A loop tryptophan stands out at this site on the target, a DUF4440 domain-containing protein from Alphaproteobacteria. It belongs to a cluster of aromatic side chains, with proline-bearing loops and acidic residues nearby. The binder is an antibody Fv.

Target sequence: MAFEHHWKTERSFWLDGPEVCESHLAEAACMVFPAPVGILTGTAINESLAEAPRWSEVEFDEESETVSQDTVVLAYRATGQSGDDDPYTAYCSTTYVREGDAWKLLSHQQTPV

Starting design: VH: EVQLVQSGAEVKKPGESLKISCKGSGYTSILYRLGWVRQMPGKGLEWMGDINPDNSAKYYSEKFKVQVTISADKSISTAYLQWSSLKASDTAMYYCARFPVVRGYTIDYWGQGTLVTVSS VL: DIVMTQTPLSLSVTPGQPASISCRSSQSVRPSFFGNNRHWYLQKPGQSPQLLIYEVSKRFEGVPDRFSGSGSGTDFTLKISRVEAEDVGVYYCMQTYEVVPTFGQGTKVEIK

Backbone model:
Amino acid sequence: MAFEHHWKTERSFWLDGPEVCESHLAEAACMVFPAPVGILTGTAINESLAEAPRWSEVEFDEESETVSQDTVVLAYRATGQSGDDDPYTAYCSTTYVREGDAWKLLSHQQTPV
Amino acid sequence: EVQLVQSGAEVKKPGESLKISCKGSGYTSILYRLGWVRQMPGKGLEWMGDINPDNSAKYYSEKFKVQVTISADKSISTAYLQWSSLKASDTAMYYCARFPVVRGYTIDYWGQGTLVTVSS
Amino acid sequence: DIVMTQTPLSLSVTPGQPASISCRSSQSVRPSFFGNNRHWYLQKPGQSPQLLIYEVSKRFEGVPDRFSGSGSGTDFTLKISRVEAEDVGVYYCMQTYEVVPTFGQGTKVEIK
């Protein structure tokens, strides 16, 4: 399916931590989280993902794709697991834009359940 | 070494204004907030609010948001707690607290406390 | 606001014996993307509070391994495997889930 690559990149942002930012993050990207974290831009994105817990698994459901020209929006509900902790569940959206031959994350937002 | 150094103890009368301070050092501030925790004599801990000194984003406890003003001076890594008109019920210990923004909003370092005594 | 209820409120322990303090939240305090939102502090007599356990089970730097934490859902627990004289003070649980941070009422630990 045409969107398998985007979903693989999305899972990588959850599972692989900050390394994915070097190849998949747009220069002007932002991420939006609930208070007190709020809006992350620039190097704060990479630095913050490096300090986040490492997710051992993540499950996506309620997936949706919206495409317009050079823009793909993924919407989904994620459930993340980290060791024996309670799971974290959030509705998420992520916007990918085409930059040359690559797709880069421009925007990401989470709404915890 | 992370340090939070607070201004000294205050003895005030009801109706007077007061501004106390907390200076943070030994860390880079972009991922941290500074805030205030009240402890009334013989009582537990109450979060009052906090501020990001770099962008002045603030959060207040609903209980305290009309009673105090929290502010910061980015150039000297200092946060402030301010009353325009003190009451006797403001007598308490006030702790400065550092909150790592991206690590669950916990308090990892505390100041030494500023005792505020308000009596006629 | 989320109410944090500690039990017991006071605990008198023979040195070398274990101690356990429970904290229950009035609603579920779940992890956020950047970490778990349940923590433990110790305030020794005449001192500022200090962080002991963060994110349910992680010991802060310099905290002895006789301190441990666990919990899920609305309940979480601090355990001291062998209480020492230096462990005397008031223990507070705290939650920081997306709403206003709140503390438990405290548990006073004494040596008998």

Binder residues carry H: or L: for the heavy or light chain, and target residues have no prefix. Numbering is sequential along each chain and follows no antibody scheme. All structures and changes in binding are computed, and none is confirmed by measurement. Each variant is built on and compared with the baseline, the best design so far.

## Variant 1: H:V102Y/L:F33L

In terms of predicted binding, H:V102Y/L:F33L makes the binder far inferior to the baseline, here the starting design. In that design, L:F33 of CDR-L1 nestles among the target's W14, F33, L49, W55, Y88 and Q110, while H:V102 of CDR-H3 rests against V37, S48 and E51.

The variant cannot be placed reliably on the target, so its contacts are unknown. Leucine may fill the aromatic pocket less well than a flat ring, and tyrosine may be too bulky for the valine's place. Neither mutation is kept.

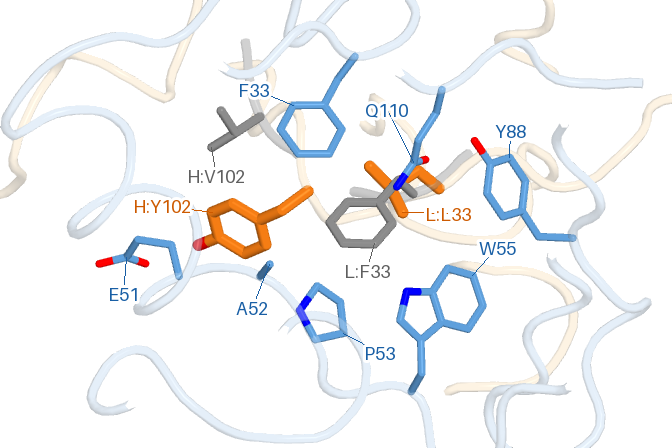
L:F33L and H:V102Y, with old side chains in gray, new ones in orange, and target residues including F33, E51, W55 and Y88 in blue. Here and below, any dashes link polar atoms that lie close in one sampled model; the discussion ignores those that don't recur across predictions.

## Variant 2: L:P31E/L:F33Y/L:G35Y

L:P31E/L:F33Y/L:G35Y is predicted to destabilize the complex severely and is dropped. All three positions lie in CDR-L1, where L:P31 leans on D86, L:F33 occupies the pocket and L:G35 grazes P53.

No dependable structure emerges. A glutamate beside D86 could be repelled, a hydroxyl on the pocket ring could be costly to bury, and replacing glycine could strain the loop, but these effects cannot be separated.

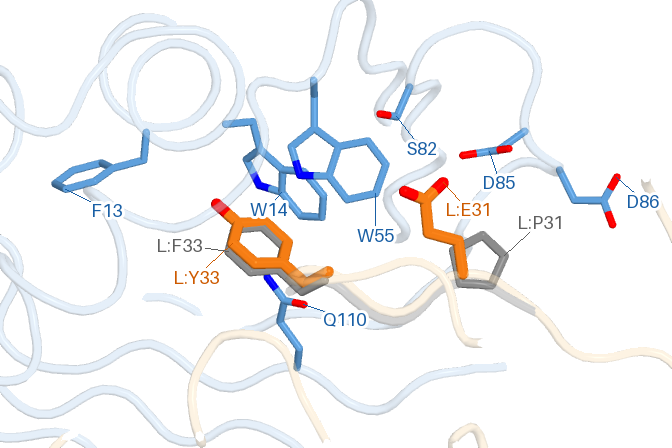
L:F33Y and L:P31E with target residues including W14, W55, D85 and D86.

## Variant 3: H:Y105R

With H:Y105R in place, the target is expected to be engaged worse than by the baseline. The CDR-H3 tyrosine lies against P36, whereas the arginine turns to E51, lying along it and forming a salt bridge. Elsewhere, H:R103 picks up P36, L:F33 reaches F13 and L:F34 reaches L49, while H:V102 loses E51.

Aromatic rings stack well on proline, and a salt bridge that competes with water may not repay the loss of that pairing. The tyrosine stays.

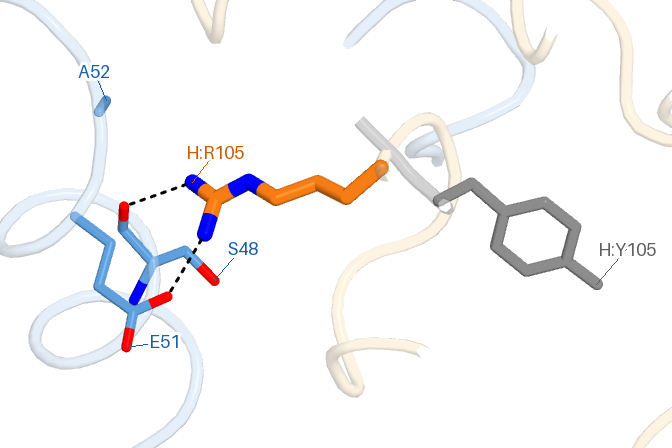
H:Y105R with the target's S48, E51 and A52, the old binder laid onto the new pose.

## Variant 4: H:R33I/H:V102L/L:P31S

For modelled binding, H:R33I/H:V102L/L:P31S leaves the binder inferior to the baseline. In CDR-H1, H:R33 only brushes P36, and the isoleucine makes no lasting contact. H:L102 retains V37 and S48 but gives up E51. L:S31 trades the proline's packing on D86 for a hydrogen bond to that residue's backbone.

The lost packing, perhaps with a looser CDR-L1, plausibly outweighs the new bond, though no single mutation can be blamed. The baseline stands.

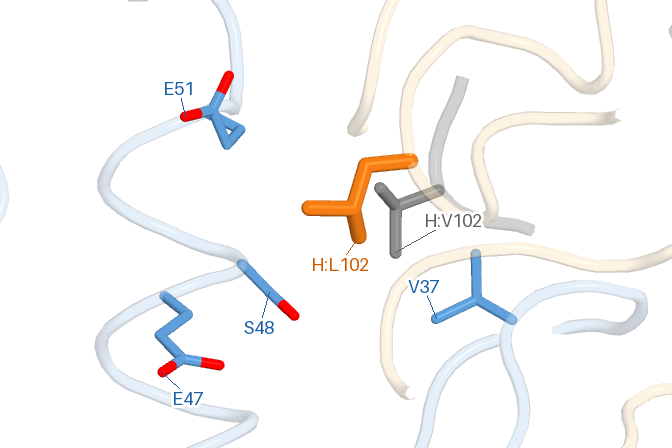
H:V102L with the target's V37, E47, S48 and E51.

## Variant 5: H:R103E/H:Y105L/L:R38L

The computed outcome of H:R103E/H:Y105L/L:R38L is a much less stable complex. The baseline has salt bridges from H:R103 in CDR-H3 to E51 and from L:R38 in CDR-L1 to D86. The mutations reverse the first charge, erase the second and remove the ring that lies on P36.

The variant has no trustworthy pose, but a poorer charge match to this acidic site is a reasonable inference. The set is discarded.

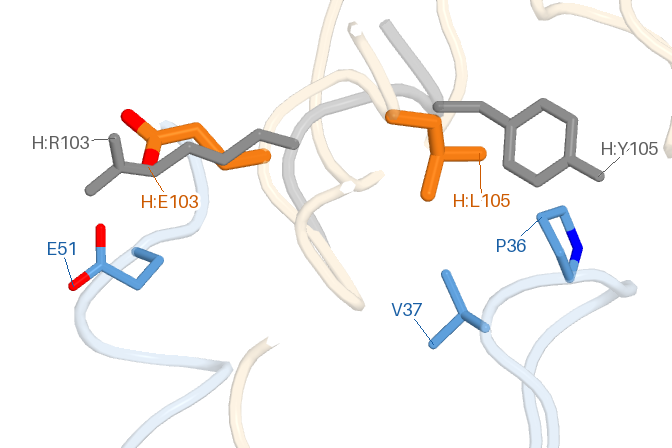
H:Y105L and H:R103E with the target's P36, V37 and E51.

## Variant 6: H:Y105P

With H:Y105P, the target is predicted to be held less well than by the baseline. Proline gives up the tyrosine's contact with P36 and finds no steady replacement, and H:V102 again loses E51.

Proline may also distort CDR-H3. Still, two very different replacements both leave P36 and both fare worse, which suggests that the tyrosine's packing is useful. It is retained.

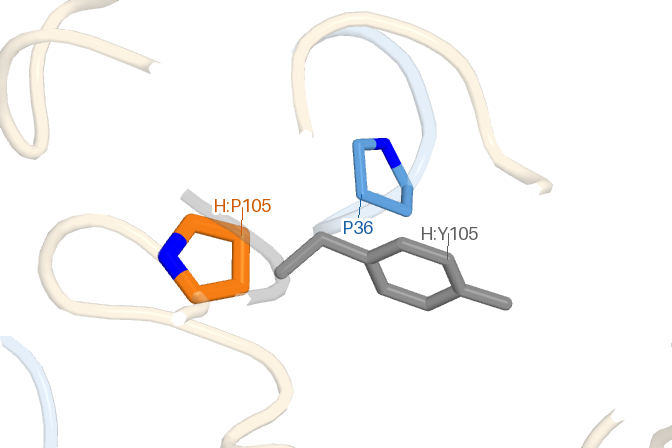
H:Y105P with the target's P36, the old binder laid onto the new pose.

## Variant 7: H:L31H/H:V101D/L:P31Y

In predicted binding, H:L31H/H:V101D/L:P31Y falls far below the baseline and is set aside. Beforehand, H:L31 of CDR-H1 skims S48 and E51, H:V101 of CDR-H3 just reaches V37, and L:P31 sits against D86.

The new arrangement is too uncertain to explain the result. Aspartate would be a poor neighbour for the nonpolar V37, and tyrosine might crowd the loop around D86.

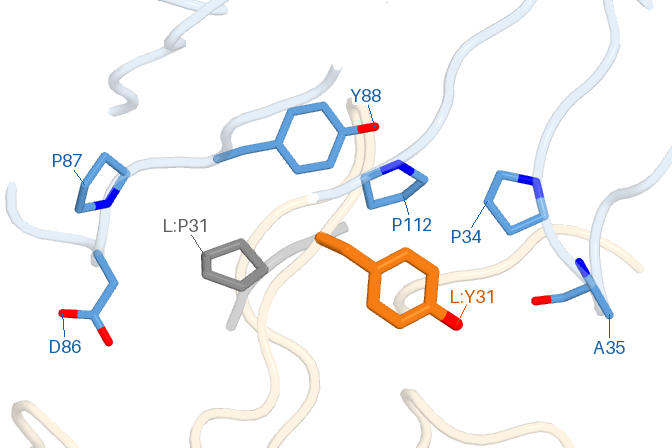
L:P31Y with target residues including D86, P87 and Y88, the variant laid onto the earlier design's pose.

## Variant 8: H:I30T

H:I30T is predicted to stabilize the complex and enters the baseline. Neither isoleucine nor threonine at this CDR-H1 position touches the target consistently in these models. The gains appear on the other chain, where L:F33 adds F13 and L:F34 adds L49.

A smaller, more polar residue may let the Fv settle differently, but local contacts do not explain the improvement.

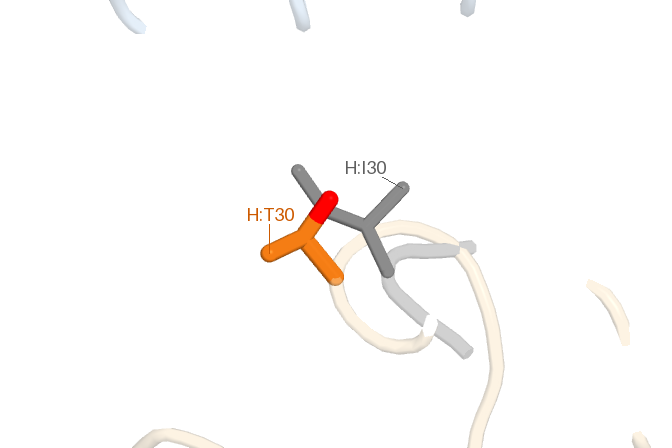
H:I30T, with no target residue close enough to be drawn.

## Variant 9: H:P100N/H:V101L

With H:P100N/H:V101L in place, the target is expected to be engaged better than by the baseline. In CDR-H3, H:P100 has no steady partner, whereas asparagine hydrogen-bonds to E51. Valine at H:101 now packs against V37, and the longer leucine covers P36 too. An amide donor suits a carboxylate, as extra hydrocarbon suits a nonpolar loop, so either could help.

Elsewhere, H:Y32 bonds to E51, L:F34 gains L40 and L:K58 meets P53. L:F33 loses F13, and both L:F33 and L:F34 lose L49. Both mutations are carried forward.

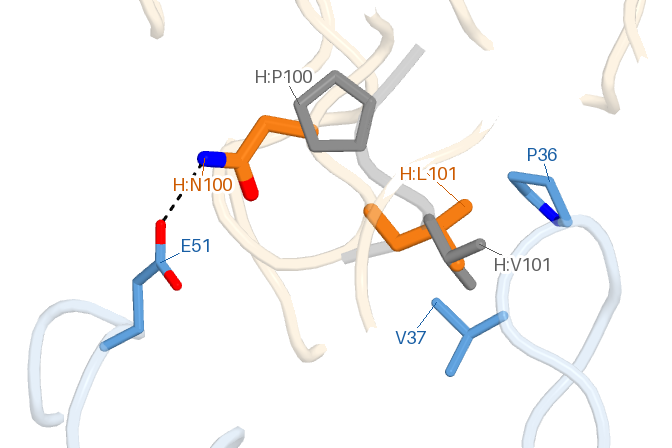
H:V101L and H:P100N with the target's P36, V37 and E51.

## Variant 10: H:N100P

In terms of computed binding, H:N100P makes the binder inferior to the baseline. Restoring proline, which has no hydrogen bond donor, removes this position's bond to E51. The H:Y32 bond to E51 also goes, as does the packing of H:L31 on S48 and of L:F34 on L40.

Because H:L101 is unchanged, this reversal isolates a benefit from the asparagine, probably through its bond and the seating of nearby loops. H:N100 stays.

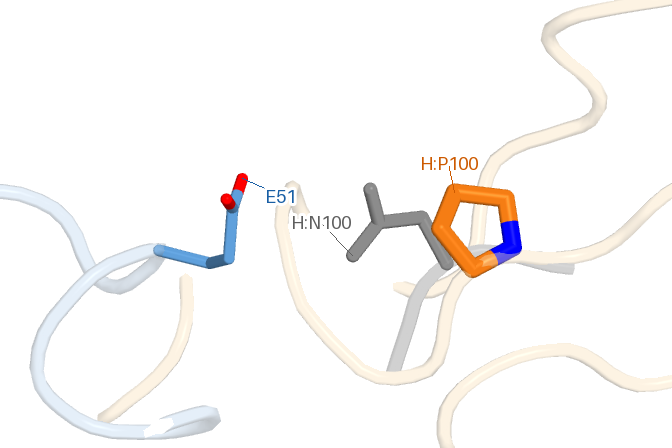
H:N100P with the target's E51.

## Variant 11: L:P31K/L:F33T

The predicted outcome of L:P31K/L:F33T is a greatly destabilized complex. Lysine leaves D86 for W55 and D85 and bonds to the backbone of S82. Threonine still touches the target's F33 and Y88 and hydrogen-bonds to Y88 and Q110, but it misses W14 and W55. Farther off, H:S29 bonds to E47, H:R103 lies against E51 and L:F34 loses L40.

The new polar contacts appear unable to replace a ring that fills the pocket, although the lysine may share the blame. The pair is rejected.

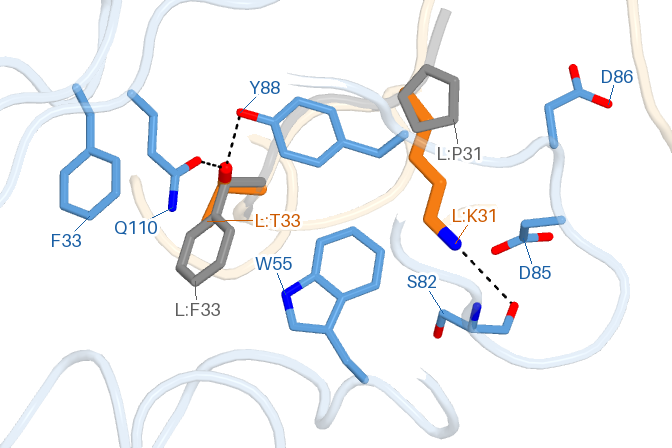
L:F33T and L:P31K with target residues including W55, S82, D85, Y88 and Q110.

## Variant 12: H:L31V/H:R33L/L:E98G

With H:L31V/H:R33L/L:E98G, modelled engagement of the target is better than the baseline's. H:V31 keeps the leucine's contacts with E47 and S48, and H:33 has no persistent contact before or after. In CDR-L3, L:G98 lightly touches A35 and P36, where the glutamate has no steady partner.

H:T30 gains a backbone hydrogen bond to E47 and H:R103 settles on P53, while H:Y32 releases E51 and L:K58 releases P53. A trimmer CDR-H1 may fit the helix better, and shedding a glutamate may suit an acidic target. All three mutations join the baseline, with their separate contributions unresolved.

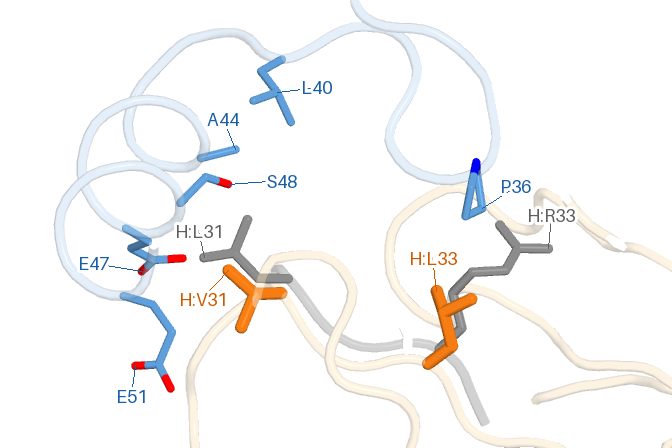
H:L31V and H:R33L with target residues including P36, E47, S48 and E51.

## Variant 13: H:Y105F/L:F34Y

For expected binding, H:Y105F/L:F34Y leaves the binder far inferior to the baseline. H:F105 still lies on P36. In CDR-L1, L:Y34 keeps the phenylalanine's contacts with the target's F33, V37, L40, S48 and A52 and adds a hydrogen bond to S48, but loses L49. L:V99 also parts from A35.

These modest shifts hardly explain so large a drop. Burying a hydroxyl in a mostly nonpolar hollow is one possible cause, but neither mutation is tested alone. Both are dropped.

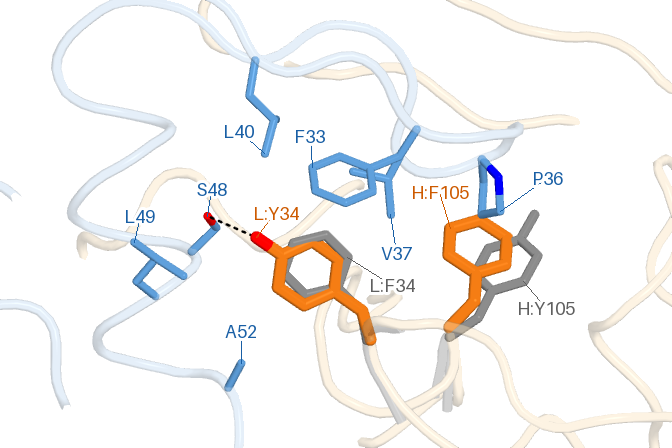
L:F34Y and H:Y105F with target residues including P36, V37, S48 and L49.

## Variant 14: L:G98Q

L:G98Q is predicted to leave the stability of the complex about unchanged. Glycine's glancing contact with A35 and P36 disappears, and glutamine forms nothing lasting.

That light touch therefore seems dispensable, and the gain in variant 12 is unlikely to depend on glycine specifically. The baseline keeps L:G98.

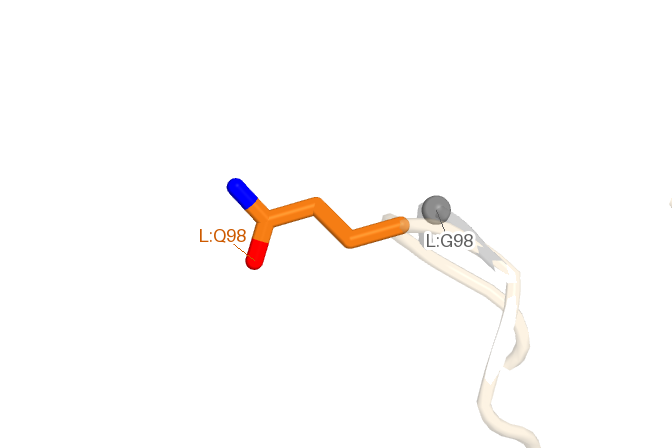
L:G98Q, with no target residue near enough to be drawn.

## Variant 15: H:R103Y/L:F33G/L:F34Y

With H:R103Y/L:F33G/L:F34Y in place, the target is predicted to be engaged far worse than by the baseline. There, H:R103 bonds to the E51 backbone and rests on P53, while L:F33 and L:F34 fill adjoining hydrophobic spaces.

No reliable placement is found. Glycine would leave the aromatic pocket empty, the hydroxyl at L:34 may again be unwelcome, and losing arginine removes a charge that complements the site. None of these mutations is kept.

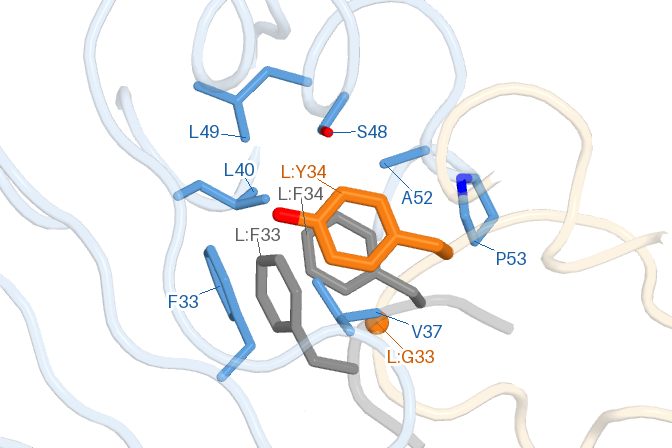
L:F34Y and L:F33G with target residues including F33, V37, L40, L49 and A52.

## The resulting design

The overall best is variant 12, which carries H:I30T/H:L31V/H:R33L/H:P100N/H:V101L/L:E98G. It is predicted to bind far better than the starting design, and its interface is modelled with confidence.

Final design: VH: EVQLVQSGAEVKKPGESLKISCKGSGYTSTVYLLGWVRQMPGKGLEWMGDINPDNSAKYYSEKFKVQVTISADKSISTAYLQWSSLKASDTAMYYCARFNLVRGYTIDYWGQGTLVTVSS VL: DIVMTQTPLSLSVTPGQPASISCRSSQSVRPSFFGNNRHWYLQKPGQSPQLLIYEVSKRFEGVPDRFSGSGSGTDFTLKISRVEAEDVGVYYCMQTYGVVPTFGQGTKVEIK

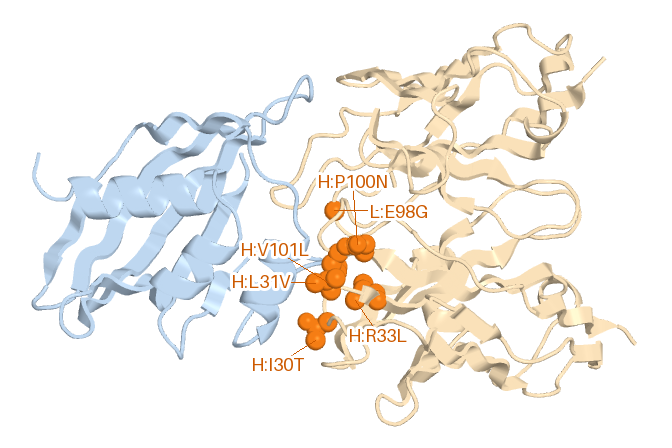
The whole final complex, with the target in pale blue, the binder in pale orange and side chains that differ from the start as orange spheres.

## What the target wants

The predictions favor a core of CDR-L1 phenylalanines, with L:F33 among W14, W55 and Y88, and L:F34 against V37, L40 and L49. Every variant altering either fares far worse, though always alongside other mutations. Next to them, L:P31 packs against D86 and L:R38 supplies the opposite charge.

The loop from A35 to V37 is best matched by nonpolar and aromatic side chains, here H:Y59, H:L101, H:Y105 and L:V99. Along the helix bearing E47 and E51, the models favor hydrogen bond donors at H:T30, H:N100 and H:R103, with compact packing from H:V31 and H:V102. Single mutations support H:T30, H:N100 and H:Y105 most directly, while L:98 accepts glycine or glutamine.

The predictions argue against shrinking or hydroxylating the core phenylalanines, putting acidic residues near this acidic site, stripping the arginines that meet E51 and D86, and trading established packing for a new hydrogen bond or salt bridge.